User: The target is a DUF7344 domain-containing protein from Natrialbaceae.

Target sequence: MVERLRLEQVDTPEFLDGIHALLADSTRRNALRHLTTYSGPVTVYRLTTELAAAEYRIPTTDVQPEQRREIDLLLRHAHLPVLRDAGLLEWDRDRDLVSLTSLLDHLSVTIASPHNVLDISVSSRLELS

Starting nanobody, numbered sequentially along the chain: EVQLVESGGGLVQAGGFLRLSCELRGSVSDDDPVAWFRQAPGKEREFVAGMFSKTYYMEFVKGRFTISRDNAKSTVYLQMSSLKPEDTAIYFCARFVPDEDSDDYGDIEYWGRGTQVTVSS

Predicted structure:
């Protein structure tokens, strides 16, 4: 669906369309938001637990297996593959660890409160060279 | 042991509709977690829609595809409408490990062989 995104193409309409498509899904937005709070790799288990805690509005320590199981299925089979293939994250399947690539470091993403409208702009870092 | 048999694919004009069927044979339950995936030429296999405790749809098919189950026939359907050329792919059904207590819960246990859908403009 979304081709791998490349930093040298950040000013193109295709790049921005790709980012918009990736961020159109609320689960993908929430997963990326949580991943930005970490300084390194995080387990898929921890990520699913955080997403479940947010969905059910409970502490992560209170999350039960049934509350996270379908989020886990959707992350593993629907969302993580899309984000990985687009280049936004790396997924070490053997260790079950996920980490963001530097691609998001070059983007500013704003969600306007009505209707969750996305506003994406390119960081000036590439402009400075 | 479980076998998944897809059918219902074919050639259709853009804007048309198809209904895919996934018959589950063997040791199956009415609550078995099943999903549809698709693989376009040159692309990786991708999730389309799933039937777990509730139904889930990827954004690119929302409002156009509907997943449903007929327990009397042990069959899961994917009703596809408003088809687009970019929906052209081999469609696979998959059954996930159903036992919540299994260490493998959430893994895909069985795949079907797939059914081709081709949407012409």
């Amino acid at each position: 669906m979304v081709e791998r995104l490349r930093l040298e193409q950040v000013d193109t309409p295709e790049f921005l369309d790709g980012i918009h498509a990736l961020l159109a899904d609320s689960t993908r937005r929430n997963a990326l938001r949580h991943l930005t709070t970490y300084s390194g790799p995080v387990t898929v288990y921890r990520l699913t637990t955080e997403l479940a805690a947010a969905e059910y509005r409970i502490p992560t320590t209170d999350v039960q297996p049934e509350q996270r199981r379908e989020i886990d299925l959707l992350l593993r089979h629907a969302h993580l593959p899309v984000l990985r293939d687009a280049g936004l994250l790396e997924w070490d399947r053997d260790r079950d660890l996920v980490s963001l690539t530097s691609l998001l470091d070059h983007l500013s993403v704003t969600i306007a409160s009505p209707h969750n409208v996305l506003d994406i702009s390119v960081s000036s870092r590439l402009e400075l060279s | 042991e479980v076998q998944l048999v897809e059918s219902g694919g074919g050639l259709v004009q853009a804007g048309g509709f198809l209904r895919l069927s996934c018959e589950l044979r063997g040791s199956v339950s009415d609550d078995d977690p099943v999903a549809w995936f698709r693989q376009a030429p040159g692309k990786e296999r991708e999730f389309v829609a799933g039937m777990f405790s509730k139904t889930y749809y990827m954004e690119f098919v929302k409002g156009r595809f509907t997943i449903s189950r007929d327990n009397a026939k042990s069959t899961v359907y994917l009703q596809m409408s408003s088809l687009k050329p970019e929906d052209t792919a081999i469609y696979f059904c998959a059954r996930f490990v159903p036992d919540e207590d299994s260490d493998d819960y959430g893994d895909i246990e069985y795949w079907g062989r797939g059914t081709q859908v081709t949407v012409s403009s």

Advisor: All structures and binding outcomes here are computed predictions, and none comes from an experiment.

User: The first mutant is Phe52→Leu/Pro98→Ala. The binder's Phe52, in CDR2, rests against target Glu70 and Leu73, while its Pro98, in CDR3, has no steady contact. What happens?

Advisor: Predicted affinity rises, and this becomes the working design. Leu52 keeps those contacts and also reaches Leu74 on the same target helix, while Ala98 still has no steady partner. Leucine may fit better, or losing proline may free the loop, but this mutant cannot separate the two.

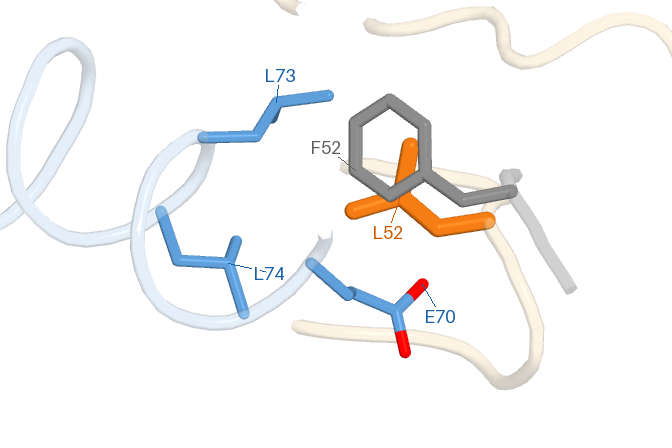
Phe52→Leu beside target Glu70, Leu73 and Leu74, with the old side chain gray, the new one orange and target residues blue. The close-ups each come from a single predicted structure, whose polar contacts are dashed; only those that persist from model to model count as bonds in the text.

User: What about Leu52→Phe/Ser53→Thr? Leu52 touches target Glu70, Leu73 and Leu74, and its CDR2 neighbor Ser53 hydrogen-bonds to Glu70 through both backbone and side chain.

Advisor: This mutant is predicted to bind more weakly, so it is dropped. The contacts persist, and Thr53 also presses against Glu70, so no lost interaction explains the result. Threonine's extra methyl may crowd the site, though either change could be responsible.

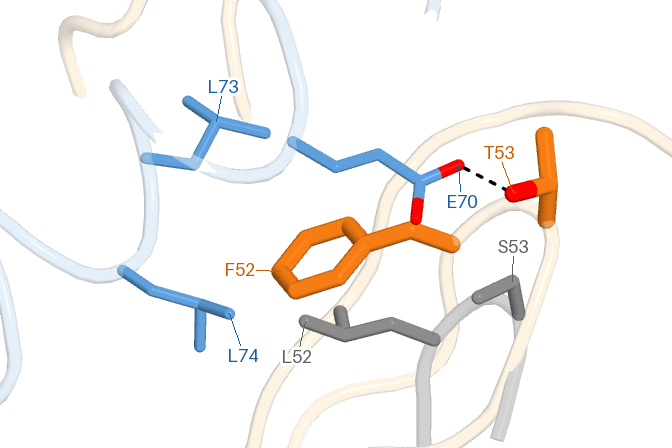
Leu52→Phe/Ser53→Thr with target Glu70, Leu73 and Leu74.

User: Met58, in CDR2, only grazes target Arg28, Ala78 and Val82. How does Met58→Tyr fare?

Advisor: Predicted affinity falls sharply, and Met58 stays. The mutant cannot be placed reliably on the target, so its contacts are unknown. A rigid aromatic ring may not fit where a flexible methionine does.

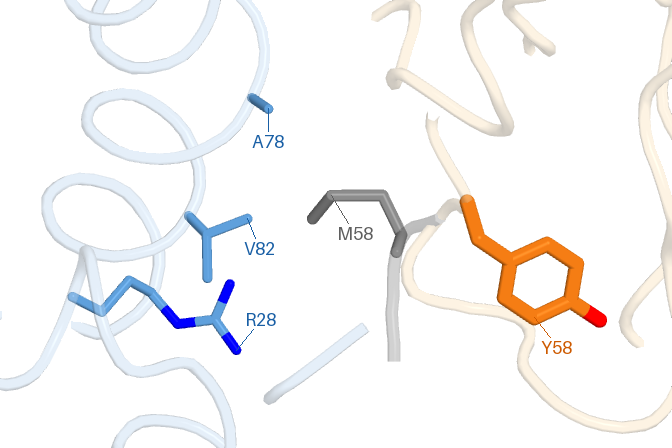
Met58→Tyr laid onto the earlier design's pose, near target Arg28, Ala78 and Val82.

User: And Tyr56→Asn? This CDR2 tyrosine hydrogen-bonds to target Glu70 and lies against both Glu70 and Leu74.

Advisor: The change is expected to reduce affinity and is not kept. Asn56 retains the hydrogen bond and the Leu74 contact but no longer packs against Glu70, which the binder's Lys54 now touches. The ring's broad surface probably contributes something that a hydrogen bond alone cannot replace.

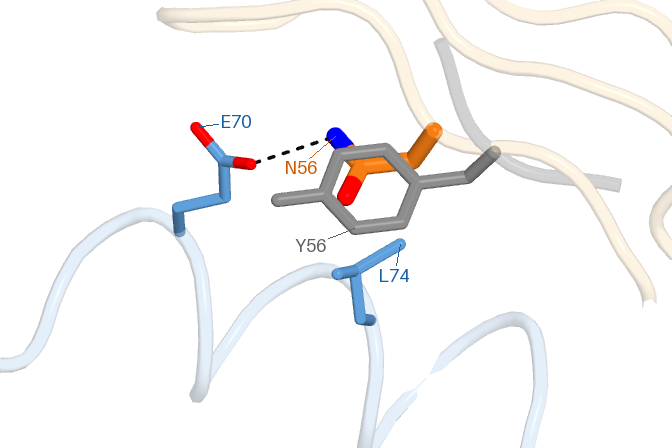
Tyr56→Asn with target Glu70 and Leu74.

User: Next is Leu52→Ile/Phe96→Tyr. Leu52 sits on target Glu70, Leu73 and Leu74, and Phe96, in CDR3, sits on target Leu73 and His77.

Advisor: Predicted affinity is far lower, leaving the working design as it is. No dependable pose emerges. Isoleucine branches closer to the backbone and tyrosine adds a hydroxyl, so either might disturb close packing, but neither can be blamed individually.

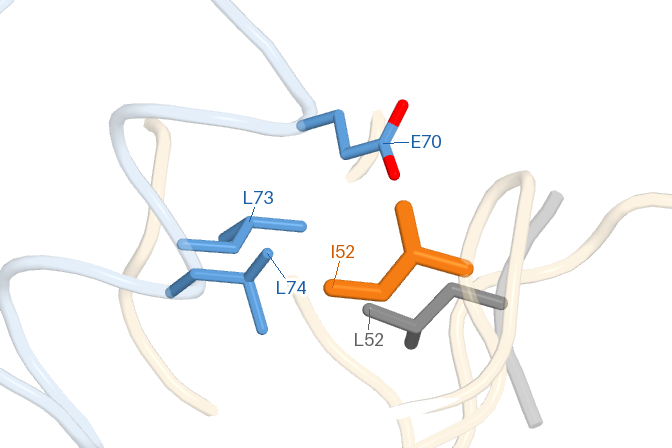
Leu52→Ile with target Glu70, Leu73 and Leu74.

User: What does Tyr105→Gly do? This CDR3 tyrosine leans on target Arg69.

Advisor: The mutant is predicted to bind more tightly and becomes the working design. Gly105 makes no steady contact, and the pose shifts. The binder's Pro33 now meets target Arg69 and Leu73, and its Phe96 gains a backbone hydrogen bond to Arg69. In exchange, binder Glu100 loses its salt bridge to Arg69, and target His77 loses a backbone hydrogen bond from Gly106 and packing from Ile108. Replacing a bulky ring with flexible glycine may let CDR3 settle into a better overall arrangement.

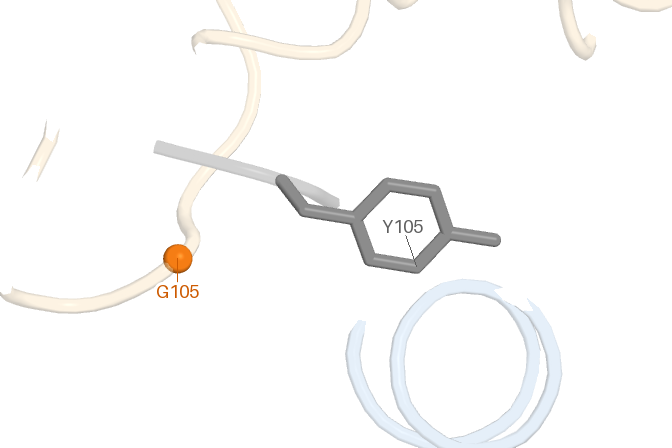
Tyr105→Gly with the old binder laid onto the new pose and no target residue close enough to draw.

User: In this pose, Leu52 still contacts target Glu70, Leu73 and Leu74. What about Leu52→Phe alone?

Advisor: Predicted affinity is about the same, and Leu52 is retained. Phe52 covers the same residues, while binder Asp107 picks up target Leu73 and binder Tyr56 stops packing against Glu70. Either hydrophobic side chain seems adequate. This hints that Thr53 was the problem in the earlier pair, although the pose has since moved.

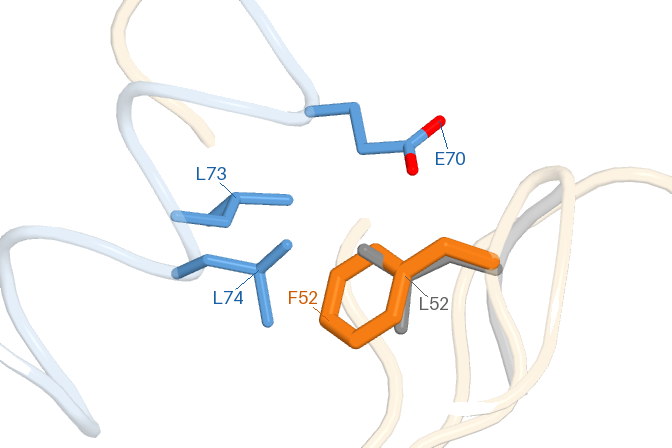
Leu52→Phe with target Glu70, Leu73 and Leu74.

User: The binder's Ala98 now touches target Arg69. How does Ala98→Leu compare?

Advisor: It makes little difference to predicted affinity, so Ala98 stays. Leu98 also rests on Arg69 and finds no further partner. There appears to be room for a larger side chain, but no reward for this one.

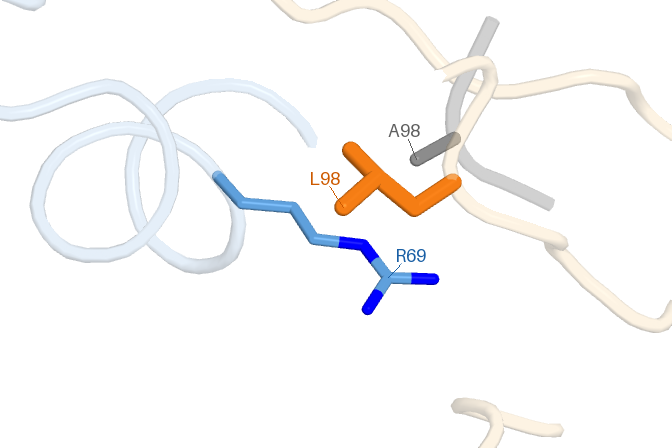
Ala98→Leu beside target Arg69.

User: And Ala98→Pro, at that same contact with target Arg69?

Advisor: Predicted affinity falls, and the change is discarded. Pro98 only brushes Arg69, which also loses its backbone hydrogen bond with binder Phe96 and its packing and salt bridge with binder Asp107. Since alanine and leucine both serve, proline's constrained backbone is the likely cause. Removing it may also have helped the first mutant, though that was in a different pose.

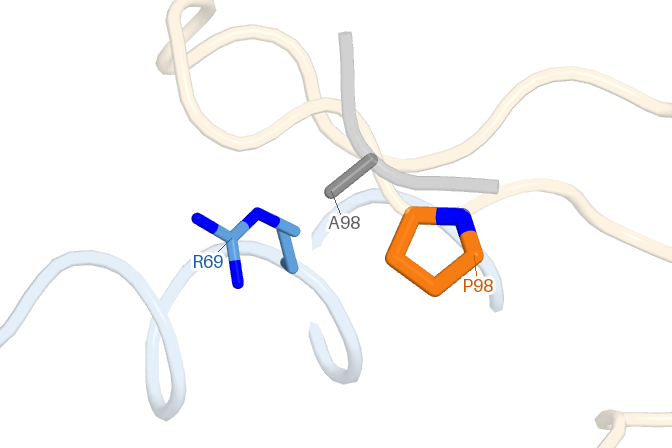
Ala98→Pro beside target Arg69.

User: Asp107, in CDR3, lies against target Arg69 and forms a salt bridge with it. What follows from Asp107→Tyr?

Advisor: This change is expected to enhance affinity, and it joins the working design. Tyr107 spans target Arg69 and Leu73, and the binder's framework Trp111 comes onto target His77. The salt bridge goes, as do Arg69's contact with binder Pro33 and its backbone hydrogen bond with Phe96. A ring covering the arginine's long side chain and the nearby leucine plausibly outweighs those losses.

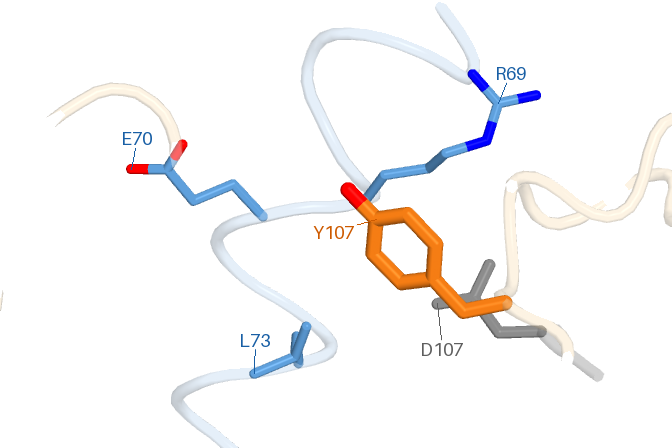
Asp107→Tyr with target Arg69, Glu70 and Leu73.

User: What about Glu100→Leu? This CDR3 glutamate now has only a glancing contact with target Arg69.

Advisor: Predicted affinity is essentially unchanged, and Glu100 remains. Leu100 hardly reaches Arg69 either, which suggests that the position is too peripheral in this pose for its charge to matter much.

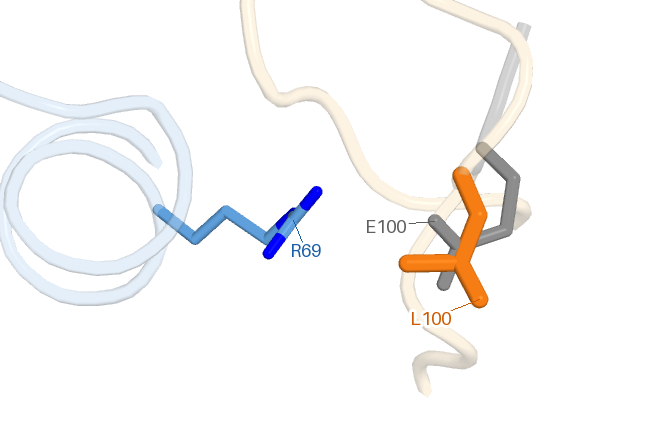
Glu100→Leu near target Arg69.

User: Consider Thr55→Ile/Met58→Asn in CDR2. Thr55 has no steady target contact, and Met58 rests on target Ala78.

Advisor: The pair is predicted to bind more weakly and is set aside. Neither new residue makes a lasting contact. Short, polar asparagine probably cannot replace methionine against Ala78, although an effect of Ile55 cannot be excluded.

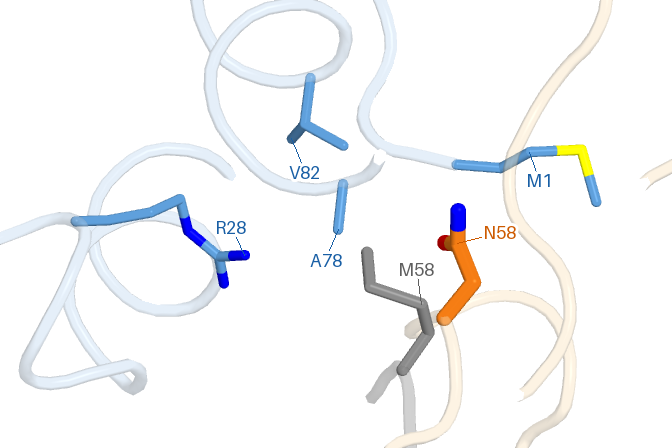
Met58→Asn with target Met1, Arg28, Ala78 and Val82.

User: How about Ser53→Gly? Ser53 still makes backbone and side-chain hydrogen bonds to target Glu70.

Advisor: Predicted affinity is much lower, so Ser53 is kept. Gly53 loses those bonds and scarcely meets Glu70. The binder also loses Leu52's packing and Tyr56's hydrogen bond at Glu70, along with Trp111's contact with target His77. Serine seems to anchor CDR2 on the glutamate and hold its neighbors in position.

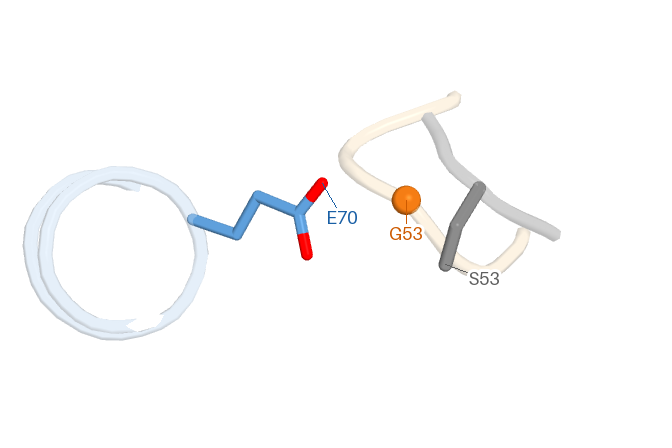
Ser53→Gly beside target Glu70.

User: Asp103, in CDR3, just skims target Pro65. What does Asp103→Asn do?

Advisor: Predicted affinity holds roughly level, and the working design keeps Asp103. Asn103 lightly touches target Pro65 and Arg68. With so little contact, the negative charge appears dispensable.

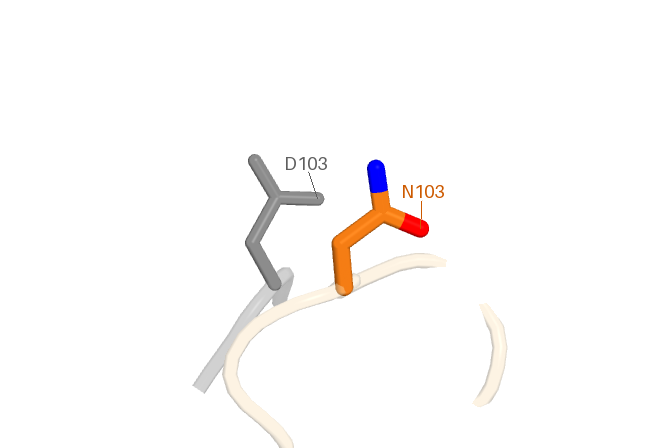
Asp103→Asn, with no target residue near enough to draw.

User: And Leu52→Asn, where the leucine lies across target Glu70, Leu73 and Leu74?

Advisor: Predicted affinity is lower, so Leu52 stays. Asn52 touches and hydrogen-bonds to Glu70 but leaves both target leucines. Binder Ser53 loses its backbone bond to Glu70, Tyr56 loses its own bond there while gaining contact with target His79, and Trp111 leaves target His77. Asparagine probably gives up hydrophobic packing and competes with its neighbors for the glutamate.

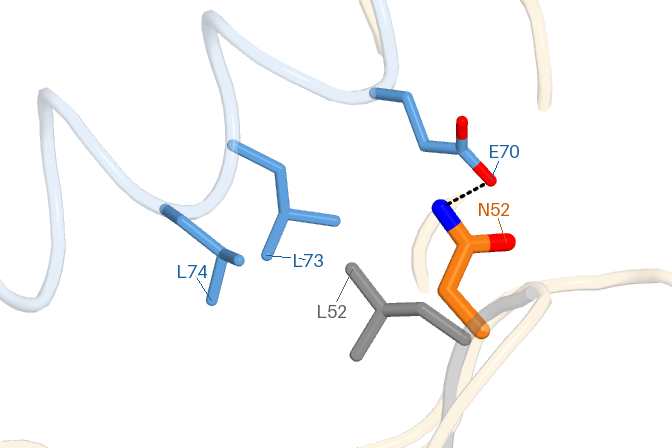
Leu52→Asn with target Glu70, Leu73 and Leu74.

User: Which design comes out best overall?

Advisor: It is the working design carrying Phe52→Leu/Pro98→Ala/Tyr105→Gly/Asp107→Tyr. It is predicted to bind far more tightly than the starting nanobody, with moderate confidence in the modelled interface.

Final sequence: EVQLVESGGGLVQAGGFLRLSCELRGSVSDDDPVAWFRQAPGKEREFVAGMLSKTYYMEFVKGRFTISRDNAKSTVYLQMSSLKPEDTAIYFCARFVADEDSDDGGYIEYWGRGTQVTVSS

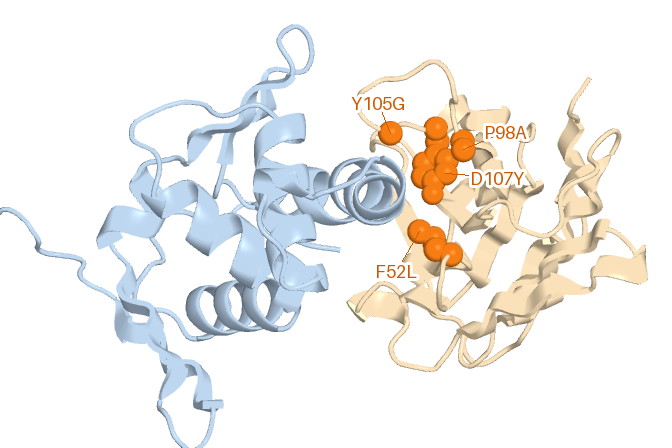
The final complex, with the target pale blue, the binder pale orange and side chains that differ from the start as orange spheres.

User: What does this target want from a binder?

Advisor: The predictions favor hydrogen bonds to target Glu70, combined with hydrophobic and aromatic cover along the helical surface from Arg69 to Ala78. In the binder's CDR2, that means serine at 53 and tyrosine at 56 to hold Glu70, leucine or phenylalanine at 52 over target Leu73 and Leu74, and flexible methionine at 58 against Ala78.

In CDR3, they favor tyrosine at 107 across target Arg69 and Leu73, alanine or leucine at 98, and glycine over tyrosine at 105. Binder Phe96 bridges target Leu73 and His77, but is never changed alone. Framework Phe37 and Trp111 on target His77, and Phe47 on target Leu74 and Ala78, extend the modelled cover, though their importance is untested. The charges at binder positions 100 and 103 seem to matter little.

The predictions argue against glycine at 53, asparagine at 52 or 56, tyrosine at 58 and proline at 98. Ile52, Thr53, Ile55, Asn58 and Tyr96 also call for caution, although the evidence against each comes only from paired changes.